Researcher: The target is ADP-ribosylation factor from Saccharomycetales.
Target sequence: MGLLSIIRKQKLKEKEVRLLLLGLDNSGKSTIVKSMLGQDVKETSPTMGFDICTVSYAGFNINIWDIGGQTSLRAFWFNYFEKTDFLMWVIDSSCLHRLQENFVEFSRVLGEDRLAGCGVVIMVNKMDLFTGDRDELRTEIIRILGLERLENHAWQIIFGSAYTGENIRAGLDWIVAEYKTKYLSL
Starting minibinder, our first working design: MTPTEEFEEFLRQMLAHAERQAARFAAQAEKNGGVTEGLRESMELFGDLMLVVFNERYAEFVEKLARQ

Here is the predicted structure of the unmutated complex.
Amino acid sequence: MGLLSIIRKQKLKEKEVRLLLLGLDNSGKSTIVKSMLGQDVKETSPTMGFDICTVSYAGFNINIWDIGGQTSLRAFWFNYFEKTDFLMWVIDSSCLHRLQENFVEFSRVLGEDRLAGCGVVIMVNKMDLFTGDRDELRTEIIRILGLERLENHAWQIIFGSAYTGENIRAGLDWIVAEYKTKYLSL
Amino acid sequence: MTPTEEFEEFLRQMLAHAERQAARFAAQAEKNGGVTEGLRESMELFGDLMLVVFNERYAEFVEKLARQ
């Protein structure tokens, strides 16, 4: 049945947001997830290199797909891009020597047609360990990742720390606001 | 650790991860009043990733045994 199925799909879509969480190994993705869930970020648990959870935030269910950044798992990133609403790319601010590697992999991901139109959040994590000039860091990341050249993606860059909780919820705030503007506005 | 001990530890971690995830899926289904399209897709992803990780670690285990 076409009409009733369409209405049900629309209602389900309006309440659910798919967030693809990517980044290089050791970027702190699992700690970000714990912080978003309100869990103790100092407790460790094995994740097998991936984790799938839902965060209830601002009246939405944000389905988080944390697929590991190890080289062996990166091949599977592309298999799960369909119907992605947002991509969060996590960067380790304590490992800036890997910024070029971040650019290469980030560019590979955004080159996929299946992600056209998704919102993009760059989460610069581990800012509790960063001691340099944050304005210079922002400028460098924006330049290296080519964010100002993204034509088909709304994007935001956030500097925070999953360890301290700094600005982790700001990412969710932007995601919800962008979702409401882009997908639910009449 | 021996290859067997490493693989056995991996299996324990895999089971714990699956048990944790099953509990999360069940709780979310209850909250949603059923299995929504998004939840079903998450369940499918989880199964696919578990299979990938298992196959990779099993192949490594077999290779290490063959070299002994």
Every structure and every binding outcome discussed here is computed, not measured: these are predictions from a structural model, likely but unverified by experiment.

Researcher: Take F46Y/L49G, two nearby changes on the binder's helix 2. What is the expected binding outcome relative to the working design?

Modeller: Likely comparable, so the working design stays as it is. Phe46 lies against the target's Phe50 and Ile52, and Tyr46 keeps both contacts. Leu49 sits against Phe50 and Ile67; Gly49 has no side chain to fill that space and only grazes the target. The binder's Met50 does pick up a contact with the target's Met48, which may offset part of the loss.

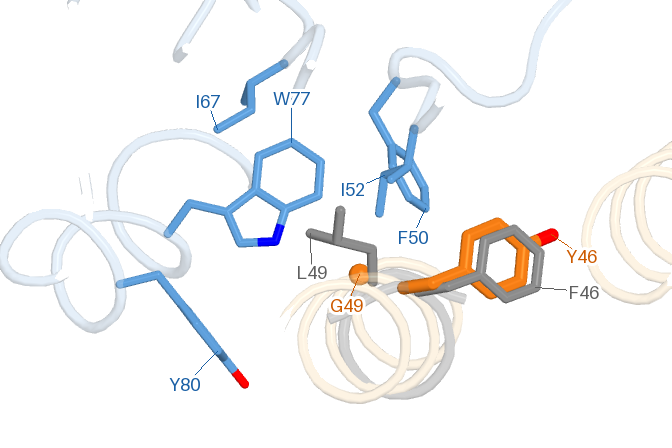
Close-up of F46Y/L49G with target residues Phe50, Ile52, Ile67, Trp77 and Tyr80; the old side chains are gray, the new ones orange and the target's residues blue. In every panel, a dashed line is a polar contact in that particular model; a bond that most other predictions lack is treated as absent in the text.

Researcher: Next, Q13K/E56K puts a lysine on each helix. Is binding impaired?

Modeller: No, the model expects it to be preserved, and the working design is unchanged. On helix 1, Gln13 only brushes the target's Met48, and Lys13 does no more. On helix 2, Glu56 hydrogen-bonds to Ser72, while Lys56 merely skims it. That lost bond probably contributes little, since Ser72 is uncharged and offers no salt bridge to either side chain.

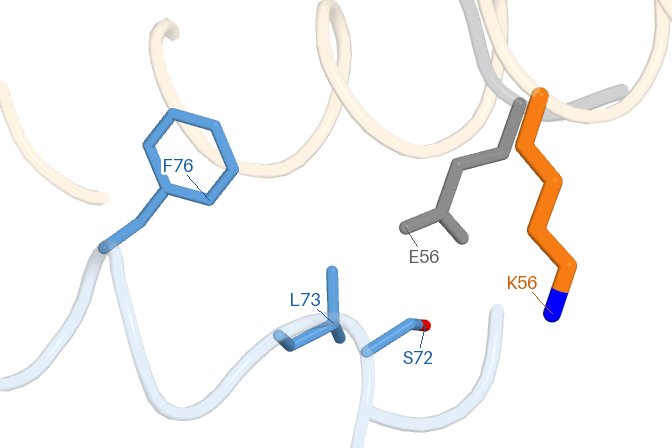
Close-up of E56K with target residues Ser72, Leu73 and Phe76.

Researcher: Now R24T/N32T, both on helix 1. Tighter, looser, or the same?

Modeller: The same, by prediction, so neither mutation is carried forward. Arg24 forms a salt bridge with the target's Asp51 and hydrogen-bonds to the backbone of Ile52; Thr24 is too short and uncharged to replace them, and holds no steady contact. Asn32 loses its hydrogen bond to Asn61. On paper that is a real loss, and the contacts don't explain why the design holds up.

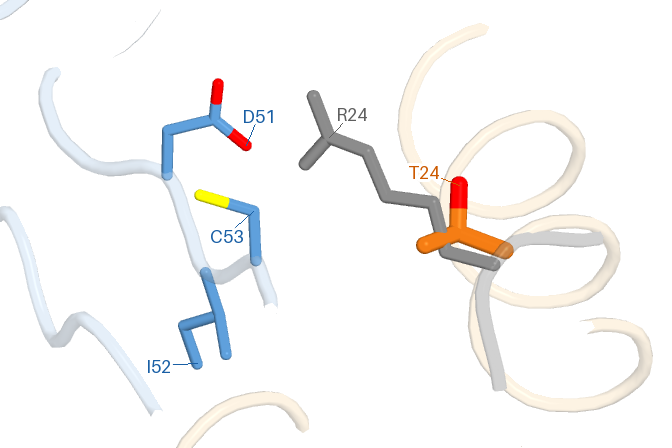
Close-up of R24T with target residues Asp51, Ile52 and Cys53.

Researcher: V52L enlarges a greasy side chain on helix 2. Does it improve, impair, or maintain binding?

Modeller: It likely maintains binding, and the working design stands. Val52 rests against the target's Phe76, and Leu52 reaches Leu73 as well. Over on helix 1, though, His17 loses its contacts with Thr47. Both side chains are hydrophobic, which probably suits this greasy patch equally well.

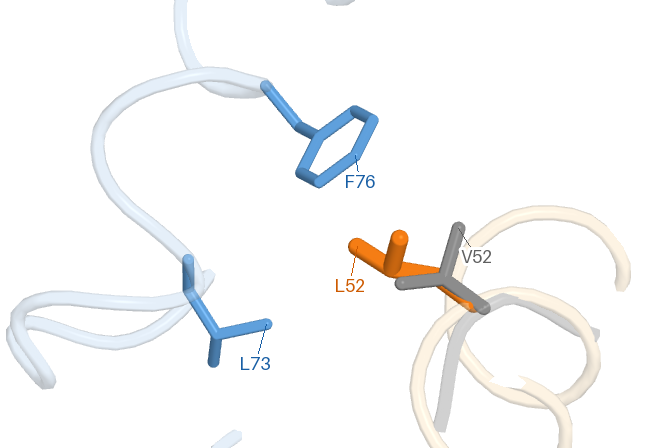
Close-up of V52L with target residues Leu73 and Phe76.

Researcher: Claim: the Q13W/R24I design is a better binder than the working design. Agree or disagree?

Modeller: Disagree; it is predicted to bind far worse, so it is dropped. Before the change, Gln13 sits at the edge of the interface near Met48, while Arg24 holds Asp51 and the backbone of Ile52. Isoleucine has no charge to pair with Asp51. The model cannot place this variant reliably, however, so there are no new contacts to interpret, and the blame can't be divided between the two mutations.

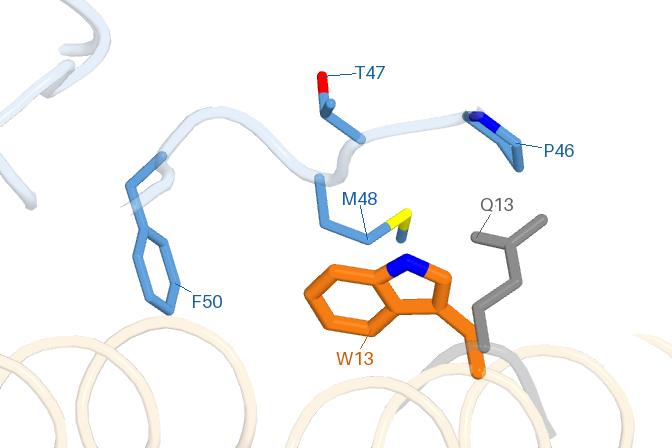
Close-up of Q13W with target residues Pro46, Thr47, Met48 and Phe50.

Researcher: What does Q13L, on its own, do to binding?

Modeller: Nothing notable; binding is expected to hold steady, and the working design remains. Where Gln13 only brushes Met48, Leu13 settles against Pro46 in the same target loop, one hydrophobic surface on another. Nearby, His17 lets go of Thr47 and Arg20 loses its hydrogen bond to the backbone of Pro46. Gain and loss may roughly cancel.

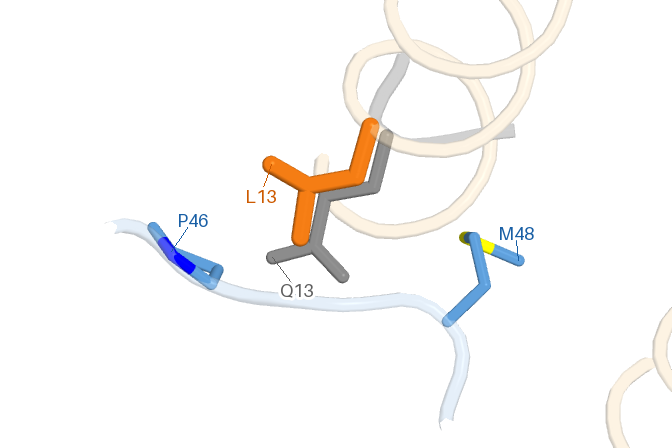
Close-up of Q13L with target residues Pro46 and Met48.

Researcher: E37A/M50L alters two helix 2 positions. What is the expected outcome?

Modeller: Likely comparable to the working design, which we keep. Glu37 makes a salt bridge with the target's Lys83; Ala37 can't, and just grazes Glu16. Met50 lies against Phe50, and Leu50 does the same, one hydrophobic side chain standing in for another. The Lys83 salt bridge may therefore add little here.

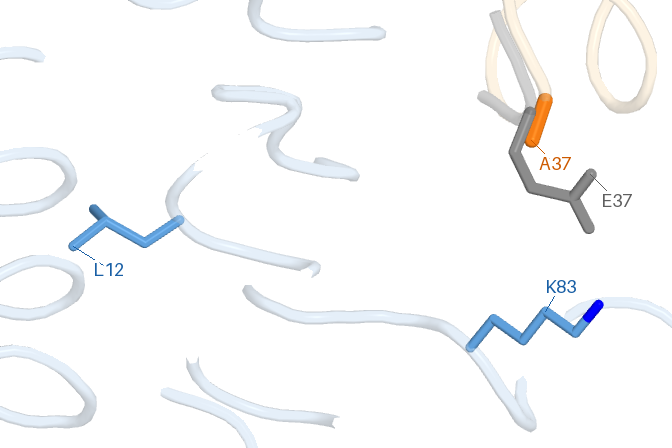
Close-up of E37A with target residues Leu12 and Lys83.

Researcher: Q13M/S42N changes one position on each helix. Is binding impaired?

Modeller: Not at all; it is predicted to be enhanced, and this pair becomes the working design. Met13 lies against Pro46, which Gln13 doesn't reach. Ser42 has a single hydrogen bond to Trp65, whereas Asn42 bonds to both Trp65 and Asn63 and also touches Ile52. Asparagine's longer polar side chain plausibly suits these strand residues, but the two mutations arrive together, so neither can claim the gain. It comes despite His17 losing Thr47 and Arg20 losing the backbone of Pro46.

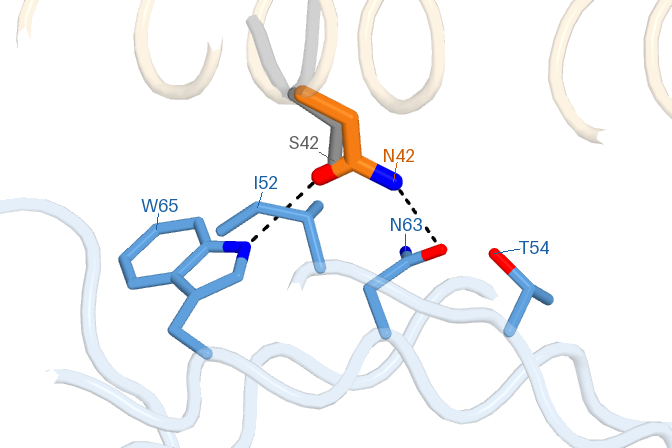
Close-up of S42N with target residues Ile52, Thr54, Asn63 and Trp65.

Researcher: On that new working design, H17I/D48E. Tighter, looser, or the same?

Modeller: Tighter, according to the model, and both mutations are carried forward. His17, on helix 1, touches Met48 and Phe50 and hydrogen-bonds to the backbone of Phe50. Ile17 gives up that bond and lies against Pro46, Thr47 and Met48 instead. On helix 2, Glu48 keeps what Asp48 has: contact with Phe76 and a hydrogen bond to Tyr80. A hydrophobic side chain may suit the Pro46 to Met48 loop better than histidine, though the pair is only seen together.

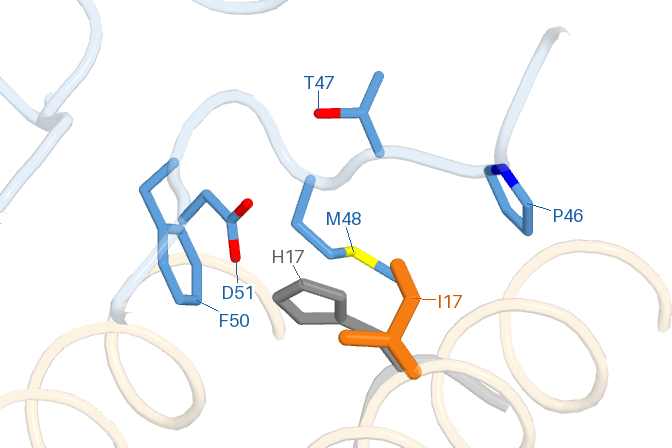
Close-up of H17I with target residues Pro46, Thr47, Met48, Phe50 and Asp51.

Researcher: K31Q/E44Q neutralises one charge on each helix. Does it improve, impair, or maintain binding?

Modeller: It likely impairs binding, so the working design stays. The contacts don't show why. Gln31 keeps the hydrogen bond that Lys31 makes to the target's Ser56, and Glu44 only skims Tyr80, a touch that Gln44 loses. Whether one lost charge matters, or both, can't be told from this pair.

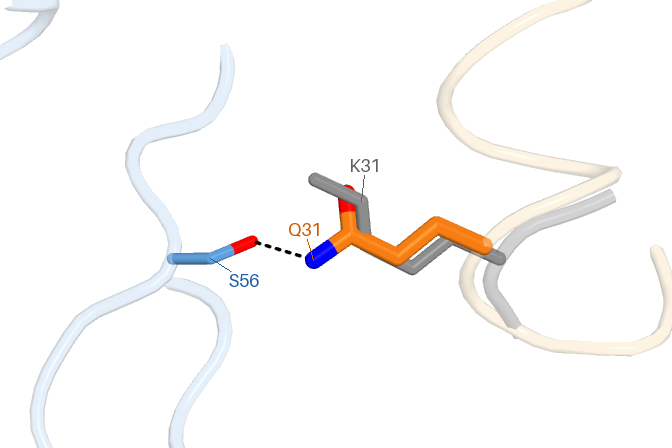
Close-up of K31Q with target residue Ser56.

Researcher: Claim: the L45Q design is a better binder than the working design. Agree or disagree?

Modeller: Disagree; the model expects much weaker binding, and the mutation is rejected. Leu45, on helix 2, nestles among the target's Ile52, Trp65, Ile67 and Tyr80. Gln45 still touches three of them but loses Ile67. Elsewhere Glu41 gains a salt bridge with Lys83, while Arg24 and Asn42 each drop a hydrogen bond. The likeliest reason is that a polar amide fits poorly among such greasy neighbours.

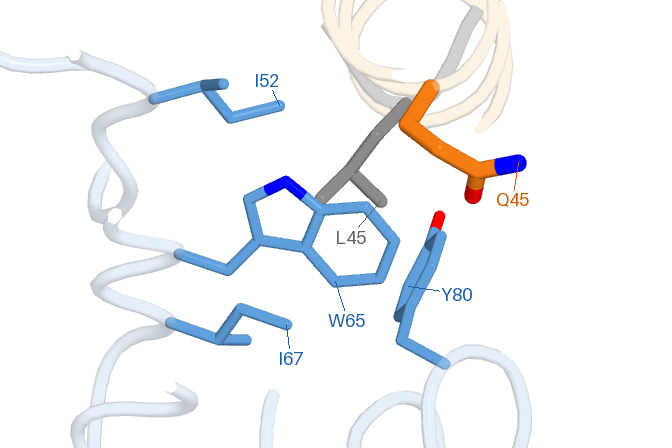
Close-up of L45Q with target residues Ile52, Trp65, Ile67 and Tyr80.

Researcher: What does G38A, near the start of helix 2, do to binding?

Modeller: It is predicted to strengthen it, so Ala38 joins the working design. Gly38 only skims Glu16, Arg18 and Asn63 on the target's strands. Ala38 makes a firmer contact with Glu16, although Thr36 loses its hydrogen bond to that same residue and Asn42 loses its contact with Asn63. Because this mutation is tested alone, the predicted gain belongs to it. Alanine also generally suits a helix better than glycine, which may be part of the reason.

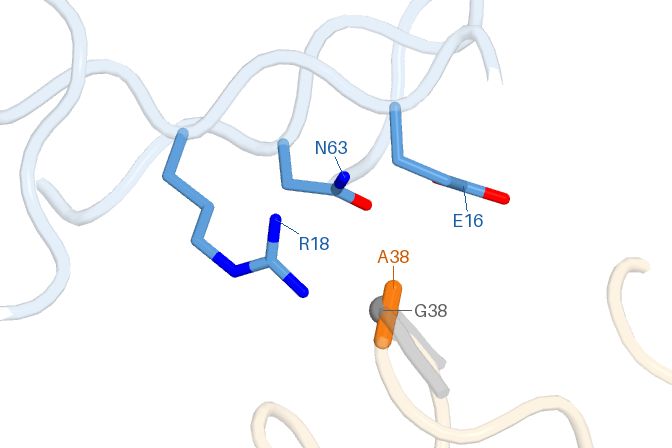
Close-up of G38A with target residues Glu16, Arg18 and Asn63.

Researcher: R24M returns to the arginine on helix 1. What is the expected outcome?

Modeller: Likely impaired relative to the working design, which keeps Arg24. Met24 has no charge to pair with Asp51, loses the hydrogen bond to the backbone of Ile52, and only grazes Ile52 and Cys53. Those losses are the natural suspect, but they can't be the whole story: R24T/N32T loses the same contacts in the starting design and is predicted to hold steady.

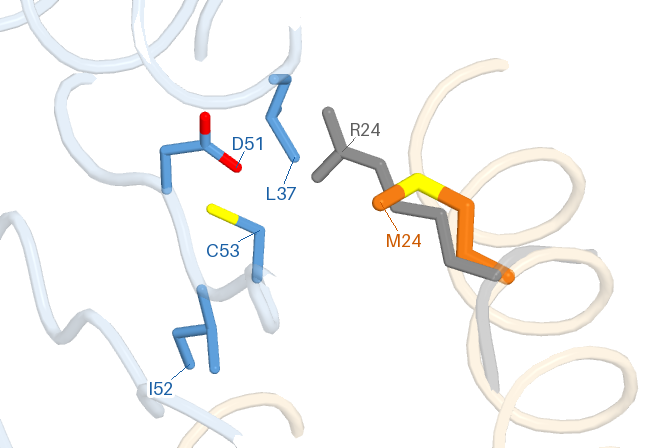
Close-up of R24M with target residues Leu37, Asp51, Ile52 and Cys53.

Researcher: V52N puts a polar side chain where valine sits on helix 2. Is binding impaired?

Modeller: Yes, and by a large margin in the model's estimate, so Val52 stays. Valine lies against the target's Ser72 and Phe76. The model finds no dependable placement for the Asn52 variant, so its contacts can't be read. Swapping a hydrophobic side chain for a polar one beside Phe76 is the probable problem, which fits with leucine being tolerated here.

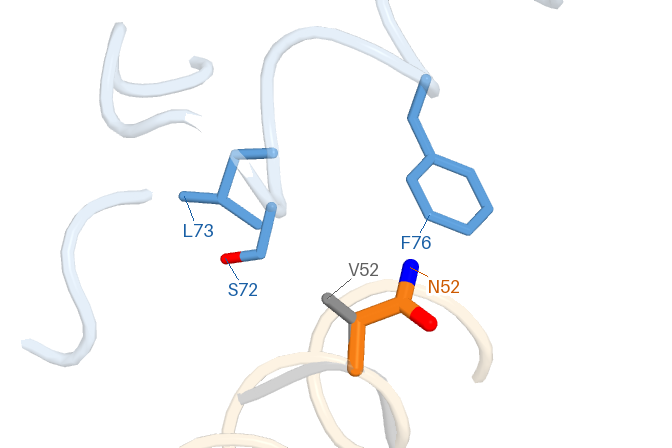
Close-up of V52N, laid onto the earlier design's pose, with target residues Ser72, Leu73 and Phe76.

Researcher: L45I/F46L reshapes two hydrophobic neighbours on helix 2. Tighter, looser, or the same?

Modeller: Looser, by prediction, and the working design is kept. Ile45 still meets Ile52, Trp65 and Tyr80 but loses Ile67. Leu46 keeps Phe50 and Ile52, though without an aromatic ring to lay against them. Gln21 gains a hydrogen bond to Asp51, and Glu41 gains contact with Lys83, yet neither appears to compensate. Shape may matter here as well as greasiness, but the pair doesn't say which position costs more.

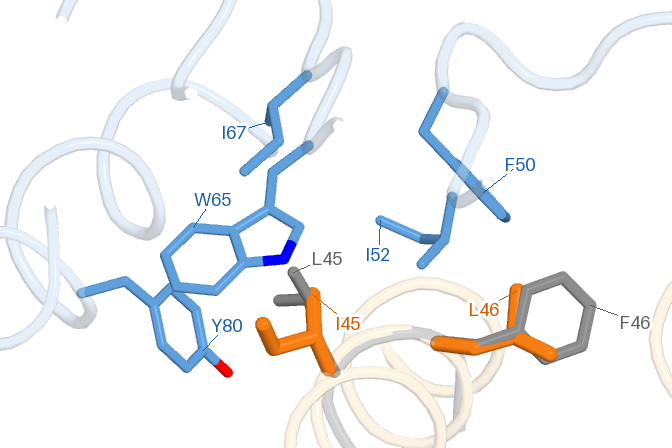
Close-up of L45I/F46L with target residues Phe50, Ile52, Trp65, Ile67 and Tyr80.

Researcher: Which design stands at the end?

Modeller: The one carrying Q13M, H17I, G38A, S42N and D48E. It is predicted to bind far better than the starting design, with a confidently modelled interface.
Final design: MTPTEEFEEFLRMMLAIAERQAARFAAQAEKNGGVTEALRENMELFGELMLVVFNERYAEFVEKLARQ

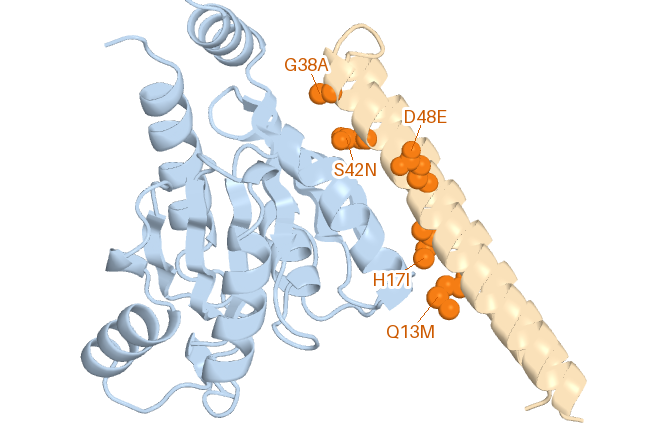
The whole final complex, with the target in pale blue, the binder in pale orange and the side chains that differ from the start as orange spheres.

Researcher: So what does this target want from a binder?

Modeller: The predictions favor a greasy core on helix 2. Position 45 wants leucine against Ile52, Trp65, Ile67 and Tyr80, and glutamine there is the clearest thing to avoid. Position 52 wants a hydrophobic side chain beside Phe76: valine or leucine, not asparagine. Position 46 seems to favor an aromatic, though both of its tests come in pairs.

On helix 1, the Pro46 to Met48 loop appears to welcome hydrophobic side chains at 13 and 17. Leucine alone at 13 is merely neutral, and the gains with Met13 and Ile17 come alongside other mutations. Arginine at 24 looks the safest partner for Asp51, even if the threonine pair leaves some doubt.

Around the edges, the predictions favor alanine at 38. They also lean, on paired evidence only, toward asparagine at 42 to reach Asn63 and Trp65, and an acidic residue at 48 to hydrogen-bond with Tyr80. Positions 37 and 56 look more forgiving, since each loses a polar contact, within a pair, at no predicted cost.